# A Minibinder Against a Rhodococcus SIMPL Domain-Containing Protein

The surface that the binder covered on its target, a SIMPL domain-containing protein from Rhodococcus, comprised an alanine-rich helix, neighbouring strands bearing nonpolar and basic side chains, and several loops. The 66-residue minibinder laid its second helix across this surface, while its first helix met one edge.

Target sequence: MTVPASDPAEHAVTVRGSGVVSAVPDLVRASVTVTATRPAVADAFEAVARSTTAVTETLRGYGASGPVLATTGLSVHSETTWAEGRGSEVTGYTAATTLQVTVRAAGASATSPAQVVAACVGAGGDDIRLGGLEFDFSDPAALTATARERAWSDAHAKAEQYASLSGRELGEVLDIAEVDVGDVSPRPVAKAFAAADSAIAVERGEKPTRVDVRVRWRLV

Starting binder sequence: SDPDIRRVKQDIANAEALHERHRKAWPGTDDEGEILTLKDEEEQIEFLKEVLAELQRFKREADANQ

Here is the predicted structure of the unmutated complex.
């Protein structure tokens, strides 16, 4: 099919602008699994409840501006073994829950994320295990907003250069579209950001936030 | 407690083993995802070592206050 006849905006420039903000994560999210196996189901539940209560009470010691606890619920299943001549036998019950502890990495604050996590692990006794760790931002929207401003400035500078090279000037904006980083493929979790030279610029655990924008201007 | 300290030490050893496998698989990498993965692993290992240090400090303080 042939392209339709030109519209009034046939003299236009489209560019991709990119903006990156690198910052040190100010949140730690620790996954803590509480798992207890006991001969009786009620004892398994009670063990998990005791460990969860101990963690909760430990976190309350840091006050209202301190760590945040979230729980994802409680599961129970039976444990079995096979015994020759008797078949499958229940040997106990395992109760498990996952707690997420979110700790703000305050600078001069008395709240140390490693100290808080260690206190939770210690308070939970033998039934608690530290699982996954994530380093994150408490205000990712603010970083994105700054990255967006930088992406706009980059797009505008590119568009101005093309306008000048073509003997024209930038007119009105005709279209704005944010594009995902890695828009030729789905964006991987934080791993895709290394290409923005963030791995070179990342000192003290900095992580990049990137915004790409496609902007179209009329050329006049 | 001592069991907590042993478990965190094992978590560190496991994380270090995985990190070393990735370092060997990706020598001198310029791949964006591999670079960030290595950095994330280093940060996680560093944090776990801080947790271990705190657990060990709690134990020393508890022993001193018996």
């Amino acid at each position: 099919m042939t392209v339709p006849a030109s519209d009034p905006a046939e003299h236009a420039v489209t560019v991709r602008g990119s903006g990156v903000v690198s910052a040190v994560p100010d949140l730690v999210r620790a996954s803590v699994t509480v798992t207890a196996t006991r001969p009786a189901v009620a004892d398994a539940f009670e063990a998990v409840a005791r460990s969860t209560t101990a963690v909760t009470e430990t976190l309350r010691g840091y006050g209202a501006s301190g760590p945040v606890l979230a729980t994802t619920g409680l599961s129970v299943h039976s444990e079995t073994t096979w015994a020759e001549g008797r078949g499958s036998e229940v040997t106990g019950y395992t109760a498990a829950t996952t707690l997420q502890v979110t700790v703000r990495a305050a600078g001069a604050s008395a709240t140390s994320p490693a100290q808080v996590v260690a206190a939770c692990v210690g308070a939970g006794g033998d039934d608690i295990r530290l699982g996954g760790l994530e380093f994150d931002f408490s205000d990712p929207a603010a970083l994105t907003a700054t990255a967006r401003e930088r992406a706009w400035s980059d797009a505008h500078a590119k568009a101005e250069q093309y306008a000048s090279l073509s003997g024209r000037e930038l007119g009105e904006v005709l279209d704005i579209a944010e594009v995902d980083v890695g828009d030729v493929s789905p964006r991987p979790v934080a791993k895709a950001f290394a290409a923005a030279d963030s791995a070179i610029a990342v000192e003290r655990g900095e992580k990049p936030t990137r915004v790409d924008v496609r902007v179209r201007w009329r050329l006049v | 407690s001592d069991p907590d300290i042993r478990r965190v030490k094992q978590d560190i050893a496991n994380a270090e083993a995985l990190h070393e496998r990735h370092r060997k698989a990706w020598p001198g990498t310029d791949d964006e995802g591999e670079i960030l993965t290595l950095k994330d692993e280093e940060e996680q290992i560093e944090f776990l070592k801080e947790v271990l240090a705190e657990l060990q400090r709690f134990k020393r303080e508890a022993d001193a206050n018996q």

All structures and effects described here were computed rather than measured in experiments. Each candidate carried one or two edits to the binder and was compared with the parent sequence, the best design up to that point.

## The helical face and the Asp126 loop

With Arg57→Lys in place, predicted binding stayed about level, and the parent sequence was kept. Arg57, on the binder's second helix, only grazed target Gln115, and lysine made no lasting contact. An exchange that preserved the charge at so peripheral a position probably changed little.

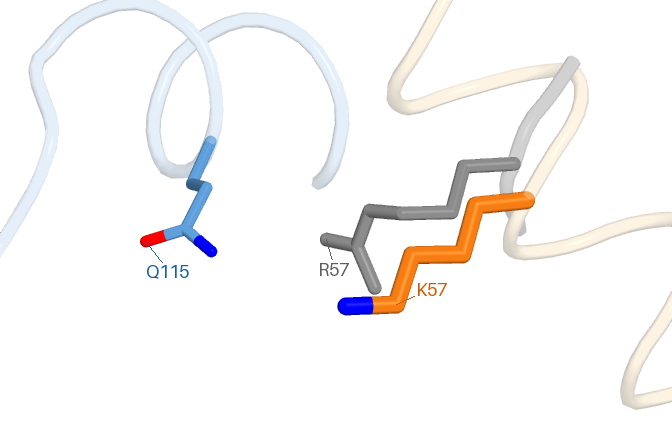
Arg57→Lys near target Gln115, with the old side chain in gray, the new one in orange and the target in blue. Only one of the repeated predictions is pictured each time, with dashes for its possible hydrogen bonds; the description keeps to bonds found in a majority of the models.

The next candidate combined Arg7→Leu with Phe58→Trp, and its predicted affinity worsened sharply. In the parent sequence, Arg7 on the first helix hydrogen-bonded to the backbone of target Asp126 and rested against that residue and Arg129. Binder Phe58 covered target Ala118 and Ala119. The candidate could not be placed reliably on the target. Leucine's side chain cannot donate a hydrogen bond, and tryptophan needs more room than phenylalanine, so either edit could have been responsible.

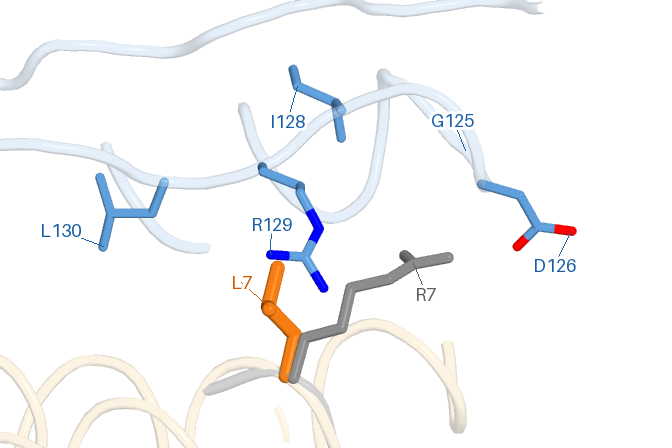
Arg7→Leu, laid onto the parent's pose, near target Asp126, Ile128 and Arg129.

The Arg7→Lys and Leu55→Tyr substitutions greatly reduced computed affinity. No dependable binding arrangement emerged. Lysine retained the charge but lacked arginine's broad, hydrogen-bonding guanidinium group, while tyrosine put a large ring where binder Leu55 had met target Ala118. Their effects could not be separated.

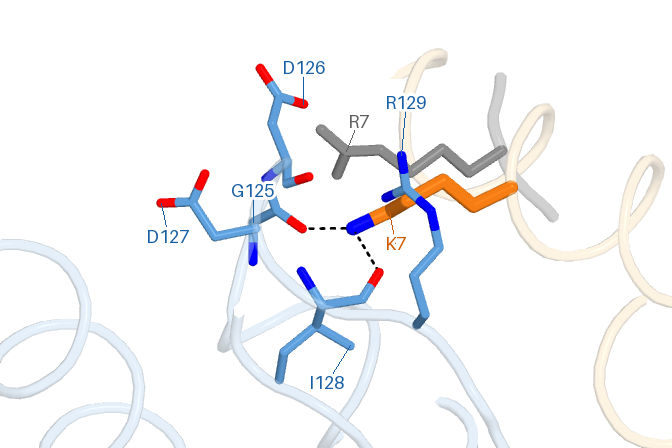
Arg7→Lys beside the target segment from Gly125 to Arg129.

Arg7→Glu together with Ile35→Glu strongly disfavored binding in the model. Binder Ile35 had made no persistent target contact, and the candidate's position was uncertain. Replacing Arg7 with an acid beside target Asp126 plausibly traded a hydrogen bond for repulsion, although the other glutamate may also have contributed.

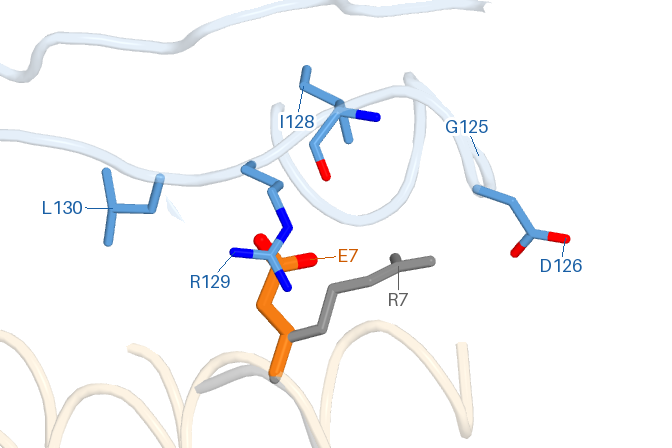
Arg7→Glu, superimposed on the parent's pose, near target Asp126, Ile128 and Arg129.

## The strands, the Arg204 loop and the adjoining helix

For Thr37→Ile with Gln44→Met, predicted binding deteriorated severely. Binder Thr37 had no regular partner on the target, but Gln44 hydrogen-bonded to the backbone of target Leu133 and lay against Phe135. Methionine could not supply the same bond. With two edits and no trustworthy model of the complex, this explanation remained tentative, and the starting design was still the parent sequence.

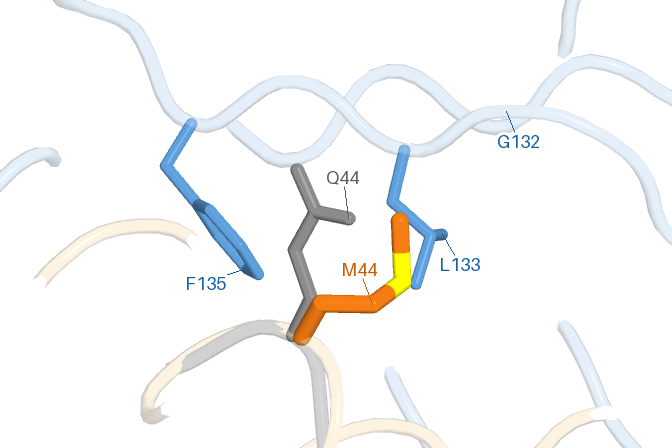
Gln44→Met, laid onto the parent's pose, near target Gly132, Leu133 and Phe135.

Given Lys39→Leu, affinity was expected to increase, and this candidate became the parent sequence. Both side chains merely brushed target Val202, so direct packing did not explain the gain. Elsewhere on the second helix, however, Glu42 acquired a salt bridge with target Arg204. Removing a positive charge near that arginine may have helped the pair form.

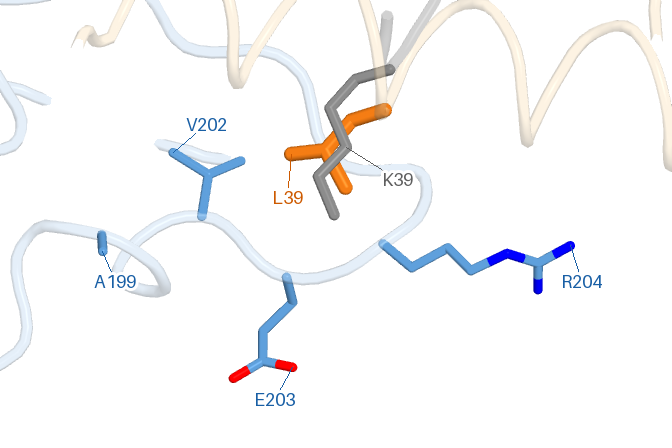
Lys39→Leu near target Val202, Glu203 and Arg204.

With Glu54→Asn in place, modelled binding fell steeply. Binder Glu54 had lain against target Gln115 and Ala118, whereas the shorter asparagine reached only Gln115. The binder also shifted, separating its Arg7 from target Arg129 and its Leu36 from target Pro208. Glutamate's length or charge therefore seemed to help position the whole binder.

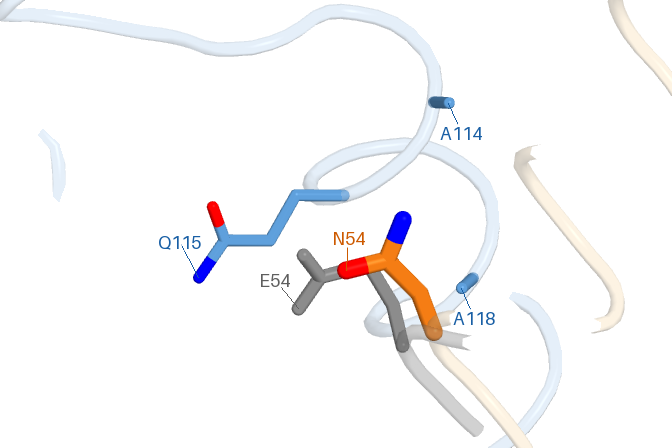
Glu54→Asn facing target Ala114, Gln115 and Ala118.

Another candidate paired Glu43→Ile with Glu46→Asp; predicted affinity improved, and both edits were carried forward. Binder Glu43 had contacted target Phe135, while isoleucine reached Gly205 and Lys207 as well. Binder Asp46 formed a salt bridge with target Arg204, which glutamate had scarcely touched. Better nonpolar packing, the new charge pair, or both apparently outweighed the loss of binder Gln44's packing against target Phe135.

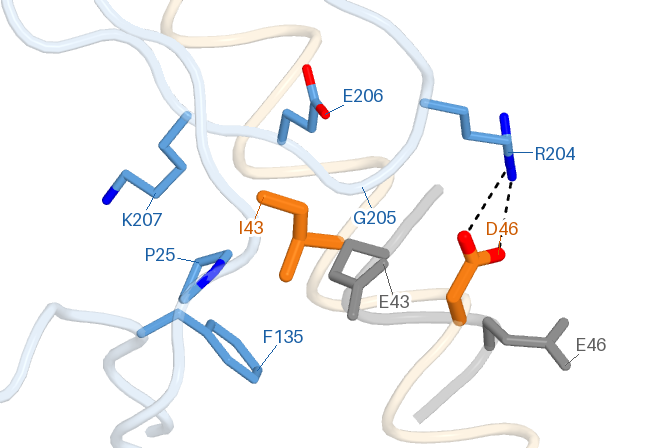
Glu43→Ile and Glu46→Asp with target Phe135, Arg204, Gly205 and Lys207.

The Ile43→Lys and Phe47→Lys substitutions drastically reduced predicted affinity. Binder Phe47 had occupied a broad nonpolar patch formed by target Val28, Pro113, Ala114, Val117, Leu133 and Phe135, with binder Ile43 packed one helical turn away. The candidate found no convincing placement. Burying a charge without a partner is costly because it must shed water, which probably made lysine unsuitable at one or both positions.

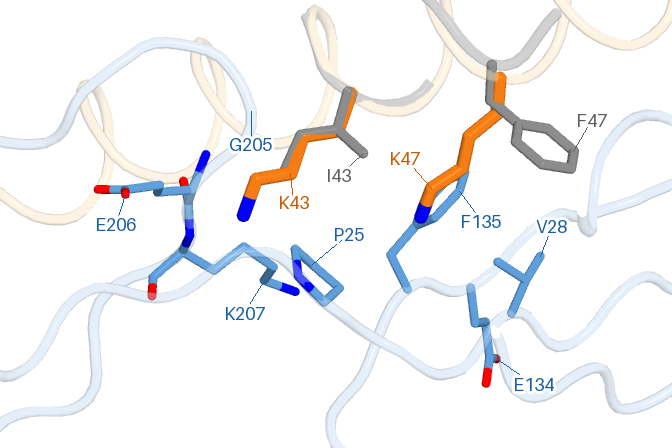
Ile43→Lys and Phe47→Lys, overlaid on the parent's pose, near target Pro25, Val28, Phe135 and Lys207.

## The two ends of the interface

Asp30→Leu and Glu32→Gln together disfavored computed binding. Neither residue at binder loop position 30 held a steady target contact. Glu32, early in the second helix, had touched target Ile200 and formed a salt bridge with Arg210; neutral glutamine lay against target Ala194 instead. The lost charge pair was a likely cause, although it was not tested alone.

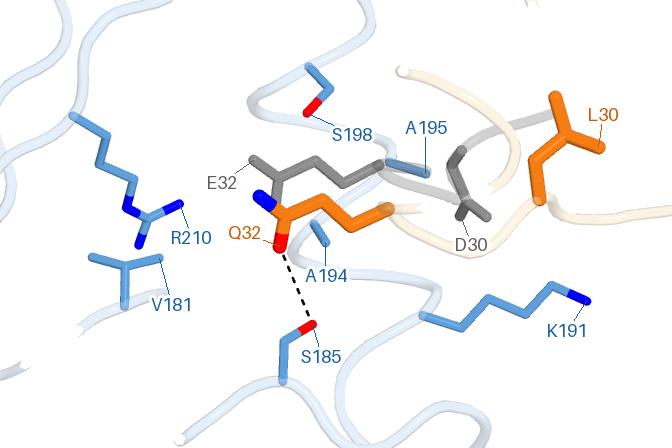
Asp30→Leu and Glu32→Gln with target Lys191, Ala194 and Arg210.

For Phe58→Ile, predicted binding held roughly steady, and the edit was not retained. Isoleucine gave up the ring's contacts with target Ala118 and Ala119, while binder Leu39 gained one with target Pro208. The aromatic ring thus appeared dispensable.

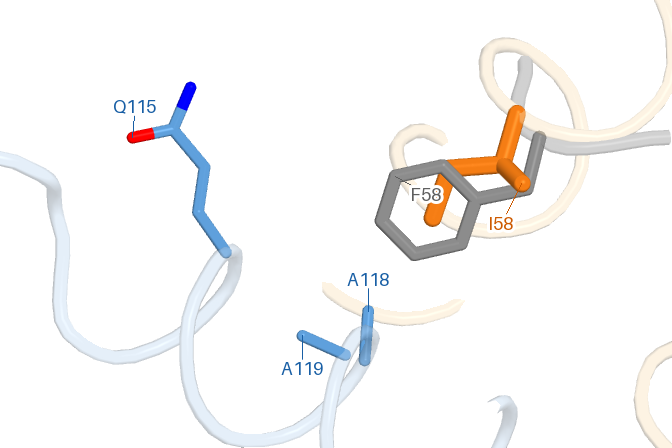
Phe58→Ile beside target Gln115, Ala118 and Ala119.

Given Glu50→Tyr and Leu55→Met, affinity was expected to decrease greatly. Binder Glu50 had skimmed target Ala114, and Leu55 had rested on target Ala118. A bulky ring or a more flexible chain may have fitted this helical face poorly, but the candidate's placement was too uncertain to tell.

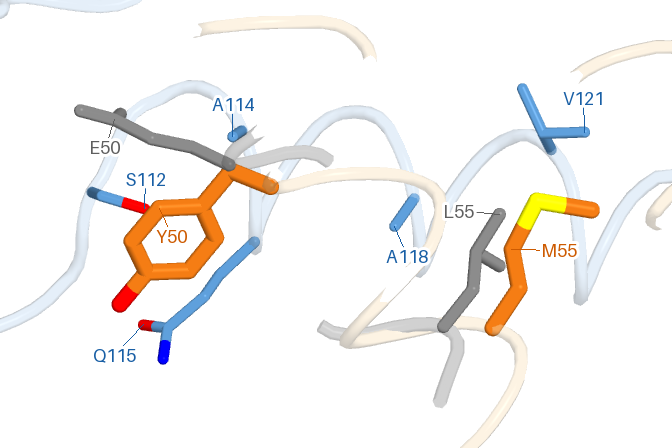
Glu50→Tyr and Leu55→Met near target Ala114, Ala118 and Val121.

With Pro3→Val and Asp4→Ala in place, predicted binding rose, and both edits entered the parent sequence. Valine packed against target Asp126, which proline had only grazed, while alanine touched target Val121 more lightly than aspartate had. Binder Arg7 gained hydrogen bonds to the backbone of target Asp126 and Ile128. Removing proline's constraint, or a negative charge near the acidic loop, may have let the first helix settle more favorably.

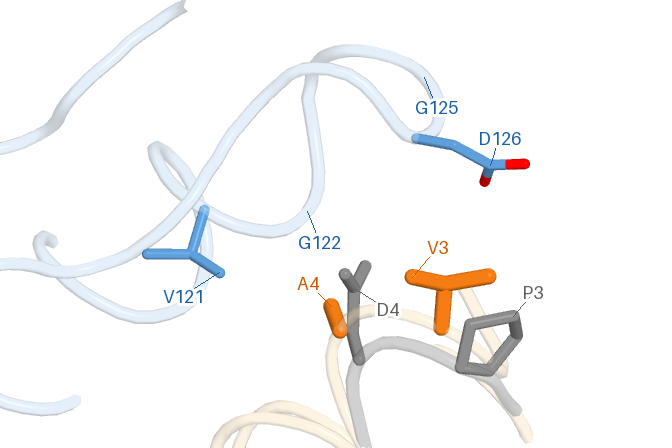
Pro3→Val and Asp4→Ala near target Val121, Gly122, Gly125 and Asp126.

The following candidate carried Gln44→Arg and Phe58→Leu; computed affinity was essentially maintained, and the parent sequence stood. Binder Gln44 by then made only glancing contact with target Leu133 and Phe135, whereas arginine hydrogen-bonded to the Leu133 backbone. Leucine loosened the contact with target Ala118 and Ala119. Even with added packing by binder Glu32 and Ile43, the new hydrogen bond brought no clear net benefit.

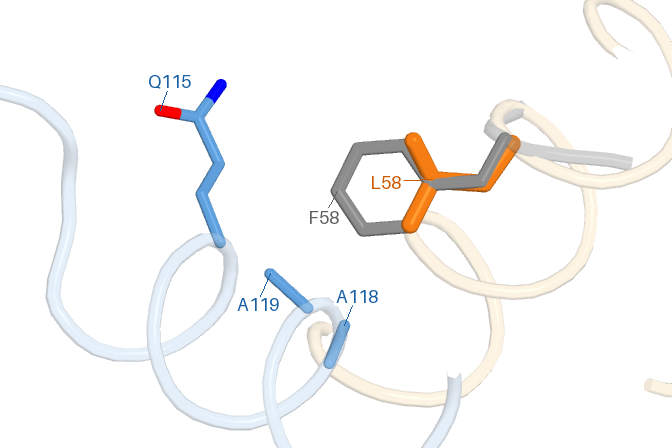
Phe58→Leu beside target Gln115, Ala118 and Ala119.

## The charged rim and the helical face

The Glu32→Ile and Glu50→Phe substitutions sharply reduced modelled affinity. Binder position 32 exchanged its salt bridge with target Arg210 for contact with Pro186, while Phe50, like glutamate before it, hardly reached target Ala114. Binder Glu42 and Asp46 also lost their bridges to target Arg204. A new bridge from binder Asp40 to target Lys207 apparently could not compensate.

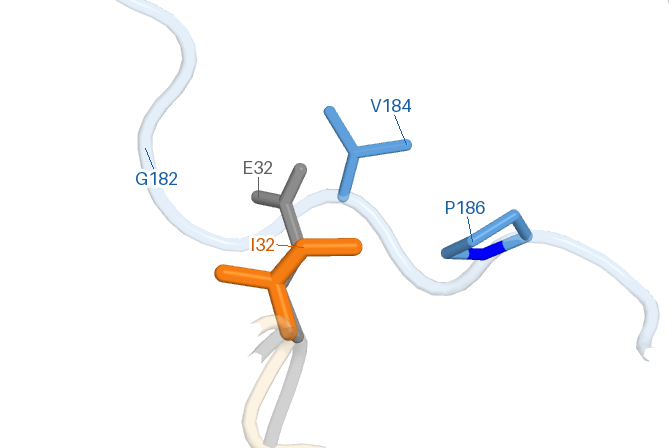
Glu32→Ile, with the parent binder laid onto the new pose, near target Gly182, Val184 and Pro186.

Arg7→Lys combined with Val51→Leu strongly disfavored predicted binding. Lysine kept neither arginine's hydrogen bonds to the backbone of target Asp126 and Ile128 nor its packing against Arg129. Binder Leu51 retained valine's contacts with target Val117 and Ala118 but lost Ala114. The bridge from binder Glu42 to target Arg204 also disappeared, although other contacts formed elsewhere. Lost hydrogen bonds, a larger residue wedged against the target helix, or both could have accounted for the decline.

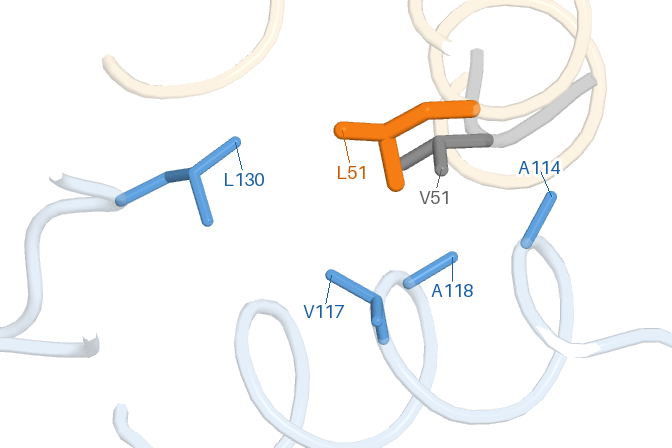
Val51→Leu with target Ala114, Val117, Ala118 and Leu130.

For Leu39→Ile with Phe58→Leu, computed binding held about steady, and neither edit was kept. Binder position 39 stayed against target Pro208 and traded Val202 for Lys207, while Leu58 again only brushed the target's alanines. Contacts gained elsewhere, including a bridge from binder Asp40 to target Lys207, gave no clear advantage. Either branched nonpolar residue seemed acceptable at position 39.

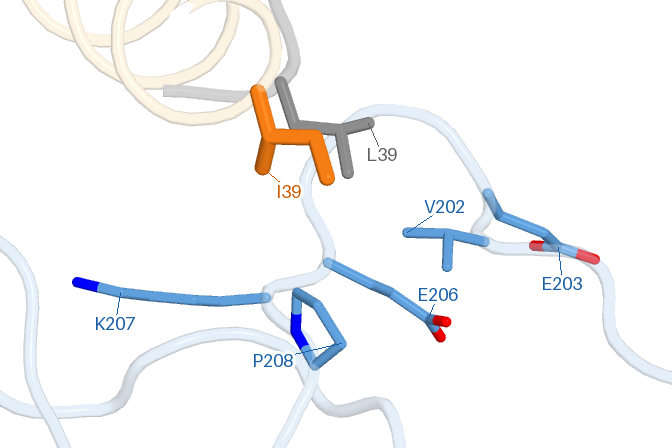
Leu39→Ile near target Val202, Lys207 and Pro208.

Given Val3→His and Asp11→Val, affinity was expected to decrease. Histidine lay against target Asp126 as valine had, and binder position 11 lost only a faint contact with target Leu130. The contacts did not explain this result.

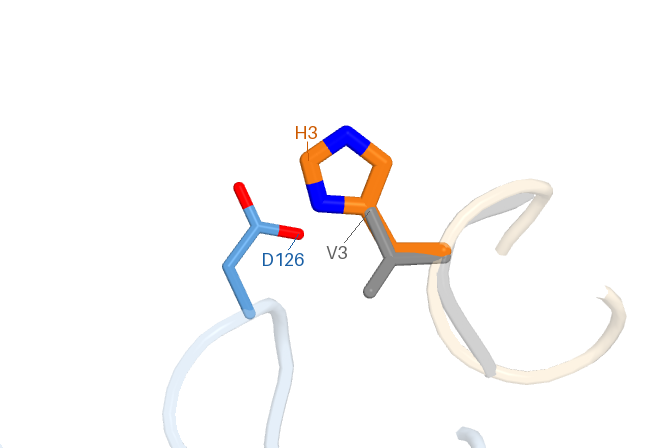
Val3→His beside target Asp126.

## The interface as a whole

The best design carried Pro3→Val, Asp4→Ala, Lys39→Leu, Glu43→Ile and Glu46→Asp. Its predicted binding was far better than that of the starting design, and its interface was modelled with confidence.

Final binder sequence: SDVAIRRVKQDIANAEALHERHRKAWPGTDDEGEILTLLDEEIQIDFLKEVLAELQRFKREADANQ

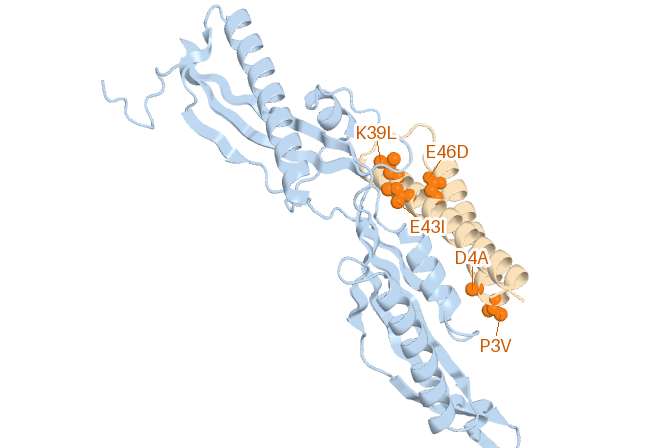
The final complex, with the target in pale blue, the binder in pale orange and side chains that differ from the start as orange spheres.

The predictions favored a nonpolar centre on the binder's second helix: Phe47 in the broad hydrophobic patch, Ile43 and Leu48 against target Phe135 and Leu133 respectively, and Val51 and Leu55 against the alanine-rich helix. Leucine or isoleucine suited binder position 39, near target Pro208. Binder position 58 accepted phenylalanine, isoleucine or leucine, and position 57 either arginine or lysine.

Around that centre, the predictions favored acidic binder residues facing the target's arginines, with Glu32 at Arg210 and Glu42 and Asp46 at Arg204. They also favored binder Glu54 against the target helix, and Arg7 hydrogen-bonded to the backbone of target Asp126 and Ile128, preceded by small nonpolar residues at binder positions 3 and 4.

The clearest edit to avoid was Glu54→Asn, which was tested alone. Paired edits gave less specific warnings, but the predictions went against candidates that replaced binder Arg7, removed the charge of Glu32, put lysines into the nonpolar centre, or crowded the target helix with larger side chains at binder positions 50, 51 and 55.